The target is a 4'-phosphopantetheinyl transferase domain-containing protein from Clavibacter michiganensis.

Target sequence: MLPEGCGLSVSISHTDTWIAVAVSSSPSCGVDVQSPVDPARFPPVILESFLPPGWIGHLDRGPDPTRRFTRMWASVEAGLKWHGTGFAVGVDALAWRTDGRGSSVTDPATGRSARILVHDLDDGSALAFATAPCAPHEVEVGTLRDRLRLPDETPRSPASPTLPGRGTP

Starting binder: MRRRRRRKRLKLVSIEPLEEGISEESLLETIERMSDDIIELIEEFLEEDVSDYKVPVVFNGVAFFFEVEEEEEEEE

Folding the sequences together gives this model.
Amino acid sequence: MLPEGCGLSVSISHTDTWIAVAVSSSPSCGVDVQSPVDPARFPPVILESFLPPGWIGHLDRGPDPTRRFTRMWASVEAGLKWHGTGFAVGVDALAWRTDGRGSSVTDPATGRSARILVHDLDDGSALAFATAPCAPHEVEVGTLRDRLRLPDETPRSPASPTLPGRGTP
Amino acid sequence: MRRRRRRKRLKLVSIEPLEEGISEESLLETIERMSDDIIELIEEFLEEDVSDYKVPVVFNGVAFFFEVEEEEEEEE
């Protein structure tokens, strides 16, 4: 039986050890799971291109810069996935806020916003989830499968339902 | 029983709300709405090489942490 849900949205992310799936009752959501990233491995100009303006300042003010950067990176990726701009446009086109305790992103063209929640995983990875609150909606099986690229042909499904994720070699 | 298939199953290990201060009522409601149909659809997307993966499924701001198990199905 289908869930009692409604226009559920789905986002998927993976690393070498995690496969994260977000399912949300809102029209869109984003999830990102990110293996630890040491910011010292990047030139400062590259770090600044990954993060919204001013977020690097939060990195310098706390312990464990790898964990903090990994959380920030995962948060940005989840927010971009929520918005649906997984290509070169993204960070600079949206308005980001953070106070070190929570994050949010707003699309200034539409006024749509998402909050971004982040969770530390036990291997140092970060799991970030972006969504706006909304009431649950009915979910149709075909609609969910279309979002996941798998019709009801499970054993002989397309040769490789590739998870949309970063780090896939 | 001549058919042995190895299929991927998700086994729930823990549940973690991602939002601090989520009410117990909201958490319980989200847990009740998490359905086997969603889990079964996710199981269909698991690739054969993911048996050691940990799988957080985030539903309505609650992370359901699964581990992948291989189970042999017996068919008659």

Every structure and binding outcome here comes from computation, and none has been measured.

The first variant is Ala63Leu, in the binder's third strand, where the alanine has no consistent contact with the target. Binding-wise, it is predicted to be impaired relative to the starting design, which remains the running best. The leucine reaches the target's His119 and Leu127, but the binder shifts, and its Glu16 and Glu19 lose their packing against His119 and Leu117. The extra bulk may displace more useful contacts than it adds.

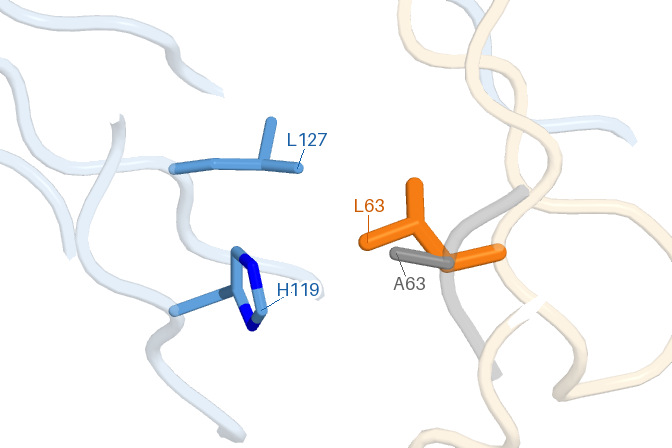
Ala63Leu beside the target's His119 and Leu127, with the old side chain in gray, the new one in orange and target residues in blue. In every panel, a dashed line is a polar contact in that particular model; some don't hold up in repeat predictions, and the text doesn't count them.

Leu41Ile changes a residue in the binder's helix that rests against the target's Leu144 and Arg145. With Leu41Ile in place, the binder is predicted to match the running best, and the mutation is not kept. The isoleucine leans on the target's Leu148 instead, while the binder's Phe45 picks up the target's Met1. One hydrophobic contact seems about as good as another here.

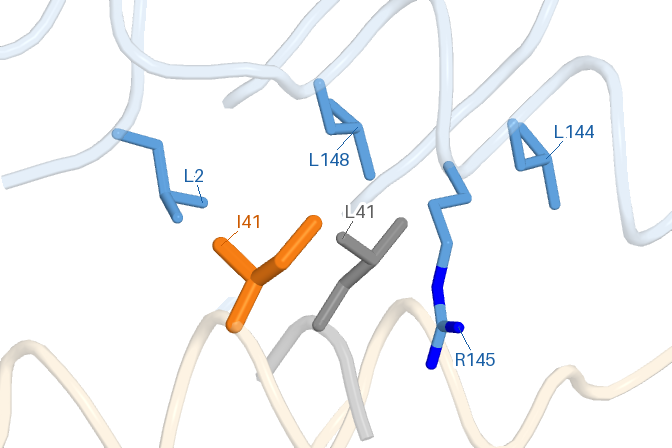
Leu41Ile with the target's Leu2, Leu144, Arg145 and Leu148.

Glu19Tyr replaces a binder loop residue that forms a salt bridge with the target's Arg115 and lies against its Leu117. The modelled interaction gains strength, and this variant becomes the running best. The binder repositions and the salt bridge is gone, leaving the tyrosine on Leu117. An aromatic ring probably covers that hydrophobic side chain better than glutamate does, and a salt bridge exposed to water is often worth little.

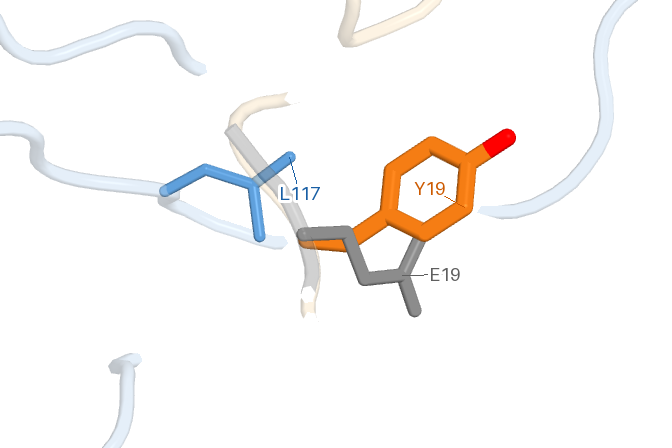
Glu19Tyr next to the target's Leu117, with the old binder laid onto the new pose.

Tyr53Lys sits in the loop leading into the binder's second strand. The tyrosine lies along the target's Asp16, Thr17, Trp18 and Ile19 and hydrogen bonds to the backbone of Asp16. According to the structural model, Tyr53Lys leaves binding essentially unaffected, so tyrosine stays. Lysine packs against only Thr17 and Ile19, but bonds to the backbone of both Thr15 and Asp16. As the pose adjusts, the binder's Asn60 gains a bond to the target's Ser25 backbone and its Leu41 leaves the target's Leu2. The gains and losses plausibly cancel.

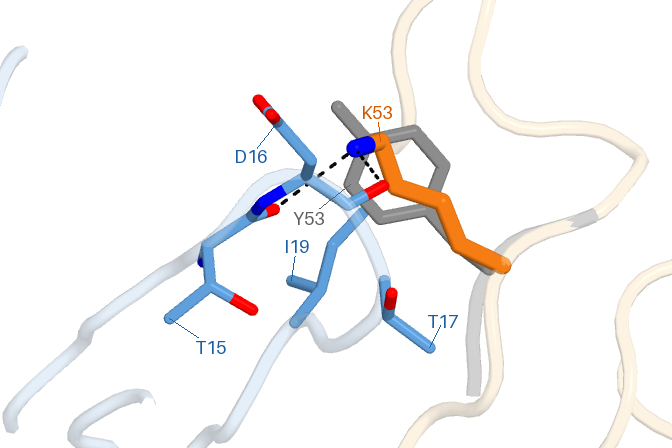
Tyr53Lys with the target's Thr15, Asp16, Thr17 and Ile19, the old binder laid onto the new pose.

Leu18Thr + Phe65Tyr alters two hydrophobic binder residues. Leu18, in a loop, touches the target's Leu117 and His119, while Phe65, in the third strand, meets Trp18, His119 and Leu121. Predicted binding is severely impaired, and the pair is dropped. No reliable bound arrangement emerges, so there are no new contacts to inspect. Both mutations bring a hydroxyl to a largely nonpolar surface, where burying it could be costly, but either might be responsible.

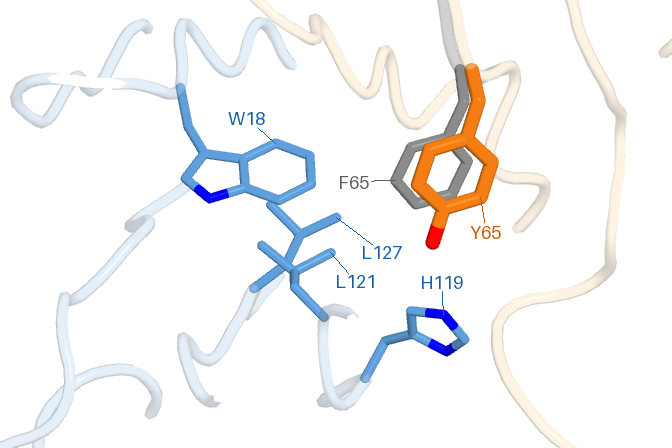
Phe65Tyr with the target's Trp18, His119, Leu121 and Leu127, the variant laid onto the earlier design's pose.

Glu32Ala + Met34Gln falls in the binder's helix, where Glu32 only grazes the target's Arg145 and Met34 has no lasting contact. With both in place, the binder is predicted to underperform the running best by a wide margin, and neither is kept. The model cannot place it on the target with confidence. The old contacts do not explain so large a loss, though one of the mutations may disturb the binder's own fold.

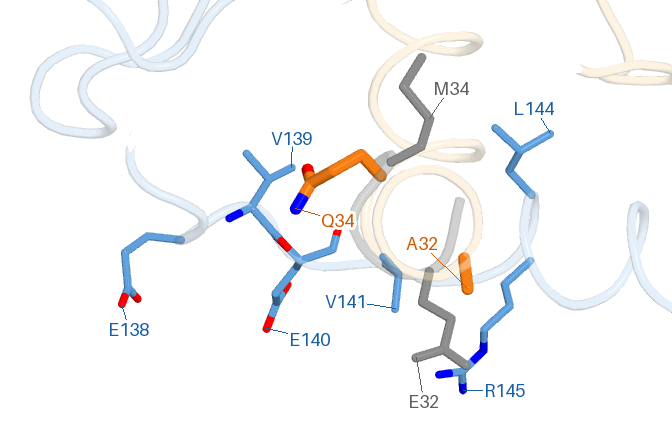
Glu32Ala + Met34Gln near the target's Glu138 to Val141, Leu144 and Arg145, the variant laid onto the earlier design's pose.

Leu18Ile changes only the binder loop residue that lies on the target's Leu117 and His119. The computed interaction loses strength against the running best, so leucine stays. Isoleucine touches the same two residues, and the binder's Glu16 even gains a hydrogen bond to His119, but the pose moves. Shape may be what matters, since isoleucine branches closer to the backbone and could sit less comfortably here.

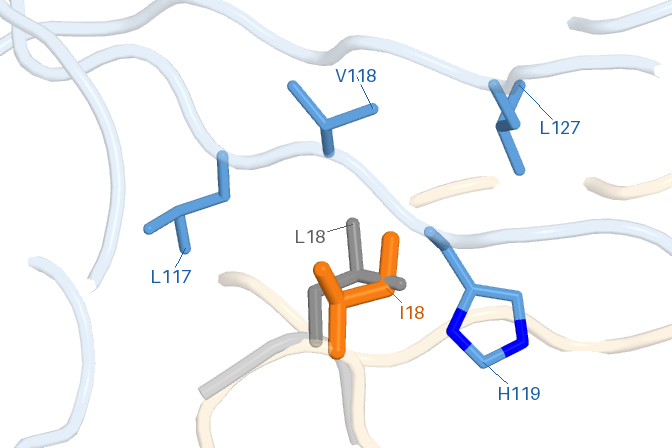
Leu18Ile with the target's Leu117, Val118, His119 and Leu127, the old binder laid onto the new pose.

Asp36Val changes a position on the binder's helix that makes no regular contact with the target. According to the model, it decreases binding, and it is set aside. The valine makes no such contact either, yet the binder shifts and its Leu41 loses the target's Leu2. Any effect is presumably indirect, perhaps because valine is poorly suited to helices.

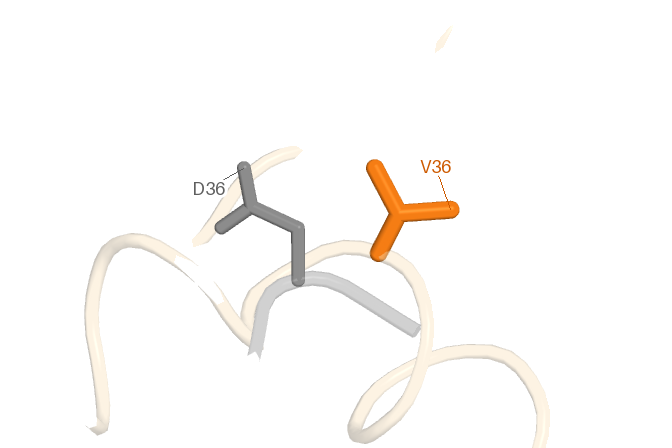
Asp36Val, with the old binder laid onto the new pose and no target residue close enough to draw.

Pro56Tyr lies in the binder's second strand, which pairs with a strand of the target. The proline packs against the target's Trp18, Ala20 and Leu127 and makes a backbone hydrogen bond with Val21. Binding-wise, the variant is predicted to be greatly impaired, and it is not kept.

The new contacts look generous. Tyrosine touches the target's Trp18, His119, Leu121 and Leu127, hydrogen bonds to His119, and adds a backbone bond with Ile19. The binder's Asn60 also bonds to the target's Ser25. But the pose shifts, Ala20 is no longer touched, and the binder's Glu16, Arg33 and Tyr53 each lose an interaction. The ring is probably too large to fit without unseating other parts of the binder.

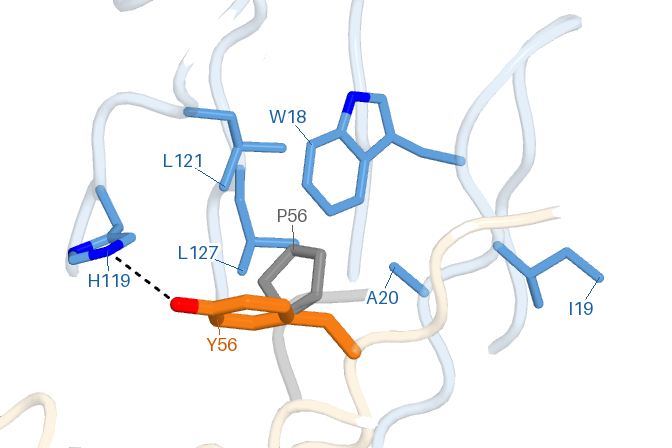
Pro56Tyr among the target's Trp18, Ile19, Ala20, His119, Leu121 and Leu127.

Ile42Asn + Pro56Leu changes the same proline along with a binder helix residue that rests on the target's Val21. With this pair in place, the binder is expected to underperform the running best, which stands. Leu56 keeps the proline's partners and adds the target's Leu121 and a backbone bond with Ile19, while Asn42 falls out of contact. The binder moves, and its Leu41, Tyr53 and Val55 each lose an interaction. Lost hydrophobic packing at 42, crowding at 56, or both could be the cause.

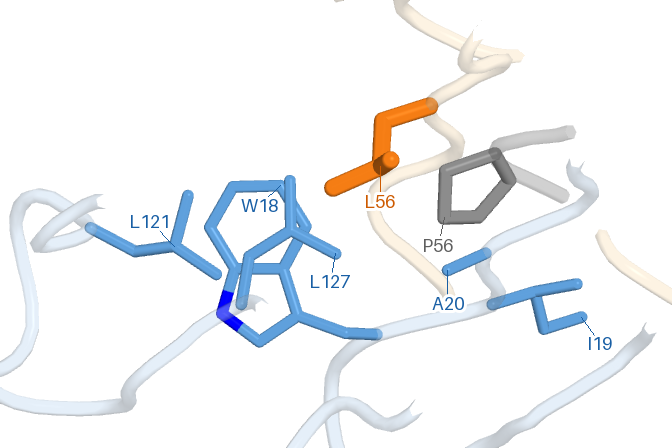
Pro56Leu with the target's Trp18, Ile19, Ala20, Leu121 and Leu127.

Leu12Val shortens a residue in the binder's first strand that does not reliably touch the target. The predicted interaction is weaker than that of the running best, so Leu12 is retained. Valine also stays clear of the target, although the pose changes and the binder's Phe45 gains the target's Met1. These contacts do not account for the loss, which might come from looser packing within the binder.

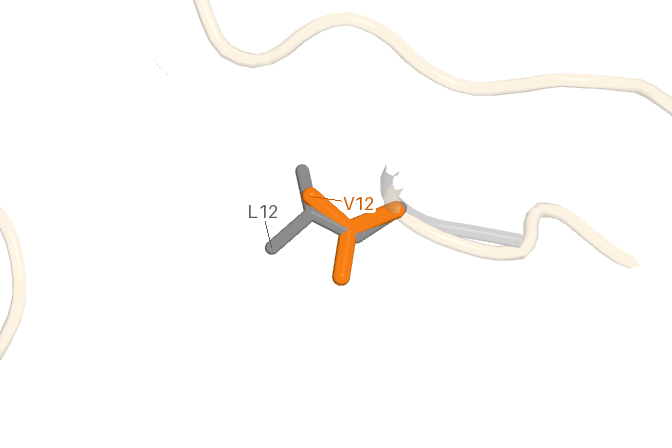
Leu12Val, with the old binder laid onto the new pose and no target residue near enough to show.

Leu18Ala + Ile31Gln combines a mutation in the binder's loop, where Leu18 covers the target's Leu117 and His119, with one in its helix, where Ile31 has no stable target contact. According to the model, the pair sharply decreases binding, and it is discarded. No trustworthy pose is found. Alanine removes most of the leucine's packing surface, which would fit the earlier losses at this position, but a polar residue at 31 could also unsettle the fold.

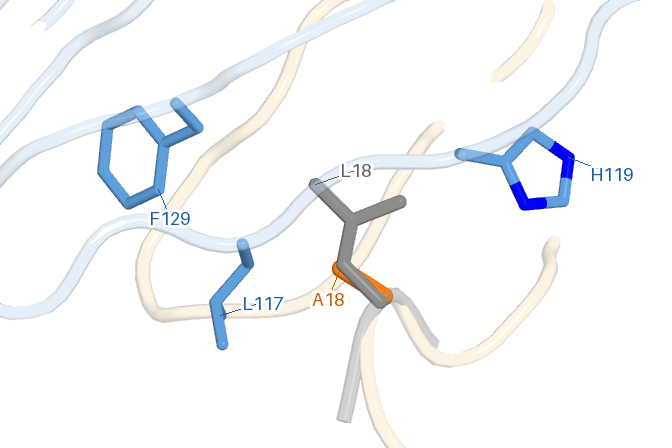
Leu18Ala with the target's Leu117, His119 and Phe129, the variant laid onto the earlier design's pose.

Glu47Gly + Pro56Ala changes a binder loop residue with no persistent target contact, together with the proline that sits on the target's Trp18, Ala20 and Leu127. Binding-wise, the variant is predicted to be improved, and it becomes the running best, carrying Glu19Tyr with it.

Ala56 packs against Trp18 and Ala20 and makes backbone bonds with both Ile19 and Val21, while Gly47 stays off the target. In the shifted pose, the binder's Met34 reaches the target's Val141, Asp37 forms a salt bridge with Arg145, and Ile42 adds Ile19. The binder's Leu41 and Tyr53 each give up an interaction. Proline lacks a backbone NH, and alanine may supply that donor without the bulk of tyrosine or leucine. Glycine could also help by loosening the loop, so the credit belongs to the pair.

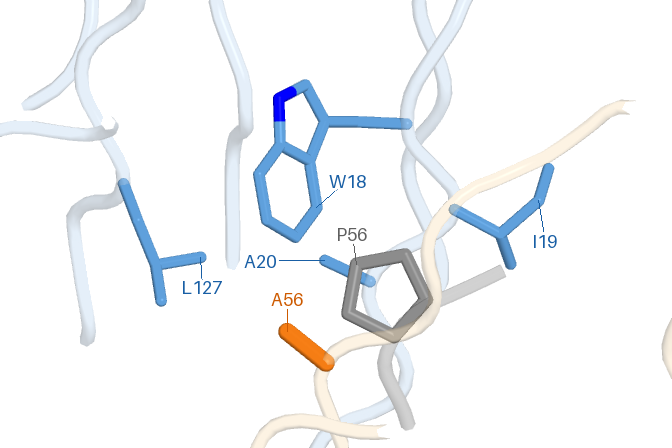
Pro56Ala with the target's Trp18, Ile19, Ala20 and Leu127.

Lys54Arg + Val58Ile makes two conservative changes in the binder's second strand. Lys54 pairs with the backbone of the target's Thr17 and Ile19, touches Trp18 and forms a salt bridge with Asp122. Val58 pairs with Val21 and Val23 and packs against Ala22, Leu127 and Phe129. With both in place, the binder is predicted to perform about as well as the running best, which is retained. The new residues keep all those contacts, though a shift takes the binder's Asn60 off the target's Ser24. Preserving the charge at one site and the branched hydrophobic shape at the other seems sufficient.

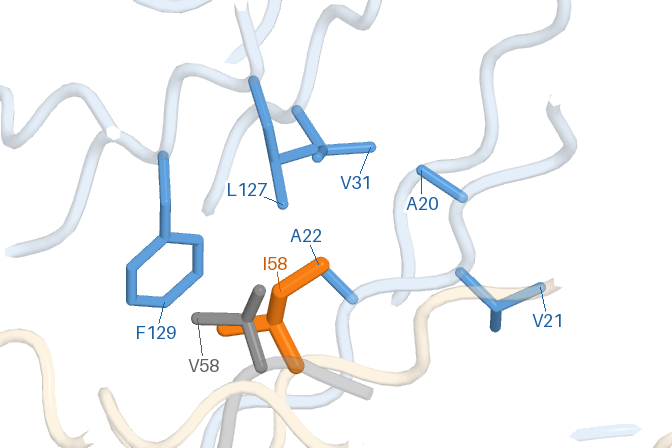
Val58Ile with the target's Ala20, Val21, Ala22, Val31, Leu127 and Phe129.

Gly61Pro lies in the loop between the binder's second and third strands, where the glycine just brushes the target's Phe129. The modelled interaction loses a great deal of strength, and glycine stays. The variant has no dependable bound pose. Glycine can adopt backbone angles that proline cannot, so the mutation likely distorts the turn beside the pairing strand.

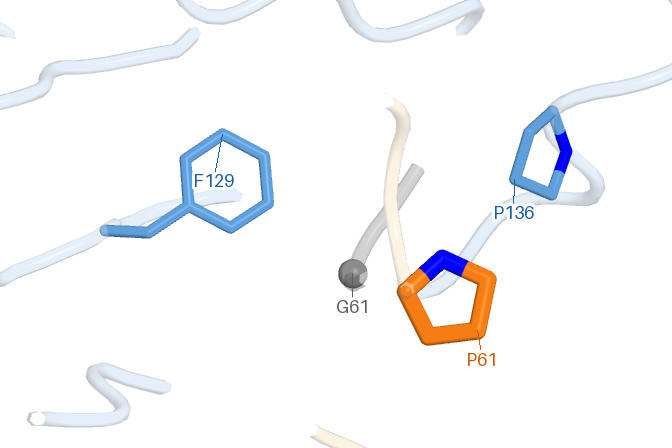
Gly61Pro near the target's Phe129 and Pro136.

Glu44Asp shortens a binder helix residue that, in the running best, forms a salt bridge with the target's Arg149. According to the model, Glu44Asp increases binding, and it is kept. The aspartate has no sustained contact with the target, so the contacts do not explain the gain. They do suggest that this salt bridge is dispensable.

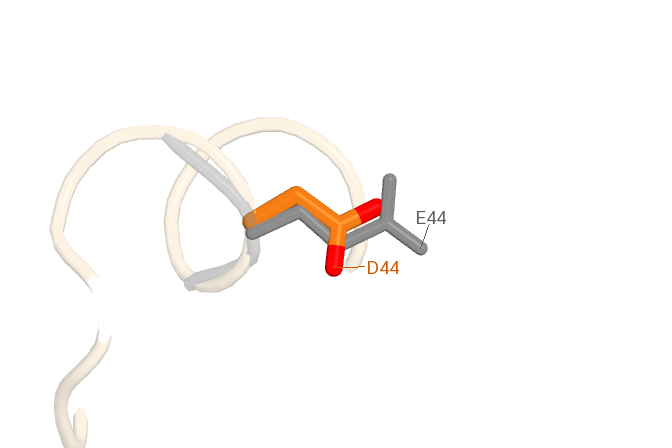
Glu44Asp, with the old binder laid onto the new pose and no target residue within drawing range.

The best design overall carries Glu19Tyr + Glu44Asp + Glu47Gly + Pro56Ala. It is predicted to bind far better than the starting design, with a confidently modelled interface.

Final binder: MRRRRRRKRLKLVSIEPLYEGISEESLLETIERMSDDIIELIEDFLGEDVSDYKVAVVFNGVAFFFEVEEEEEEEE

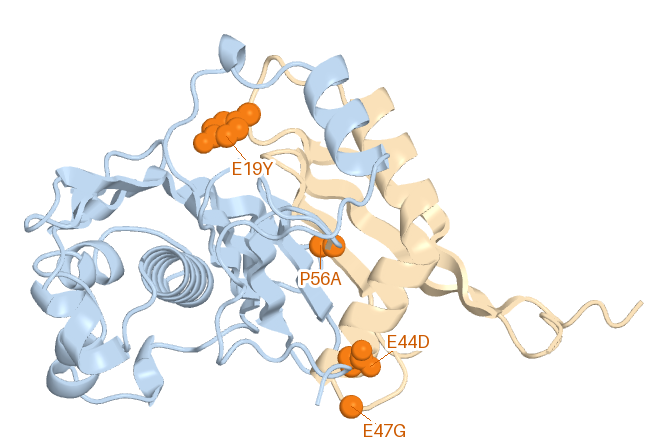
The final complex, with the target in pale blue, the binder in pale orange and the side chains that differ from the start as orange spheres.

For this target, the predictions favor a binder strand that pairs with the backbone from Thr17 to Val23, using binder positions 54, 56, 58 and 60. Position 54 suits lysine or arginine, facing the target's Asp122. Position 56 appears to want a small residue with a free backbone NH over the target's Ala20, although alanine was tried only alongside Gly47. Position 58 takes valine or isoleucine against the target's Ala22, Leu127 and Phe129. Just before the strand, either tyrosine or lysine at 53 serves against the target's loop around Asp16.

Hydrophobic packing surrounds that pairing. The binder's Leu18 and Tyr19 cover the target's Leu117, and its Phe65 lies on Trp18, His119, Leu121 and Leu127. From the binder's helix and the loop after it, Leu41, Ile42, Phe45 and Leu46 together cover the target's Ile12, His14, Ile19 and Val21. The salt bridges from binder positions 19 and 44 can be given up.

The predictions argue against bulk at binder positions 56 and 63, proline at 61, and replacing Leu18, even with isoleucine. They also counsel care at positions with little or no target contact, since mutations at 12, at 36, and at 32 and 34 together all weaken computed binding.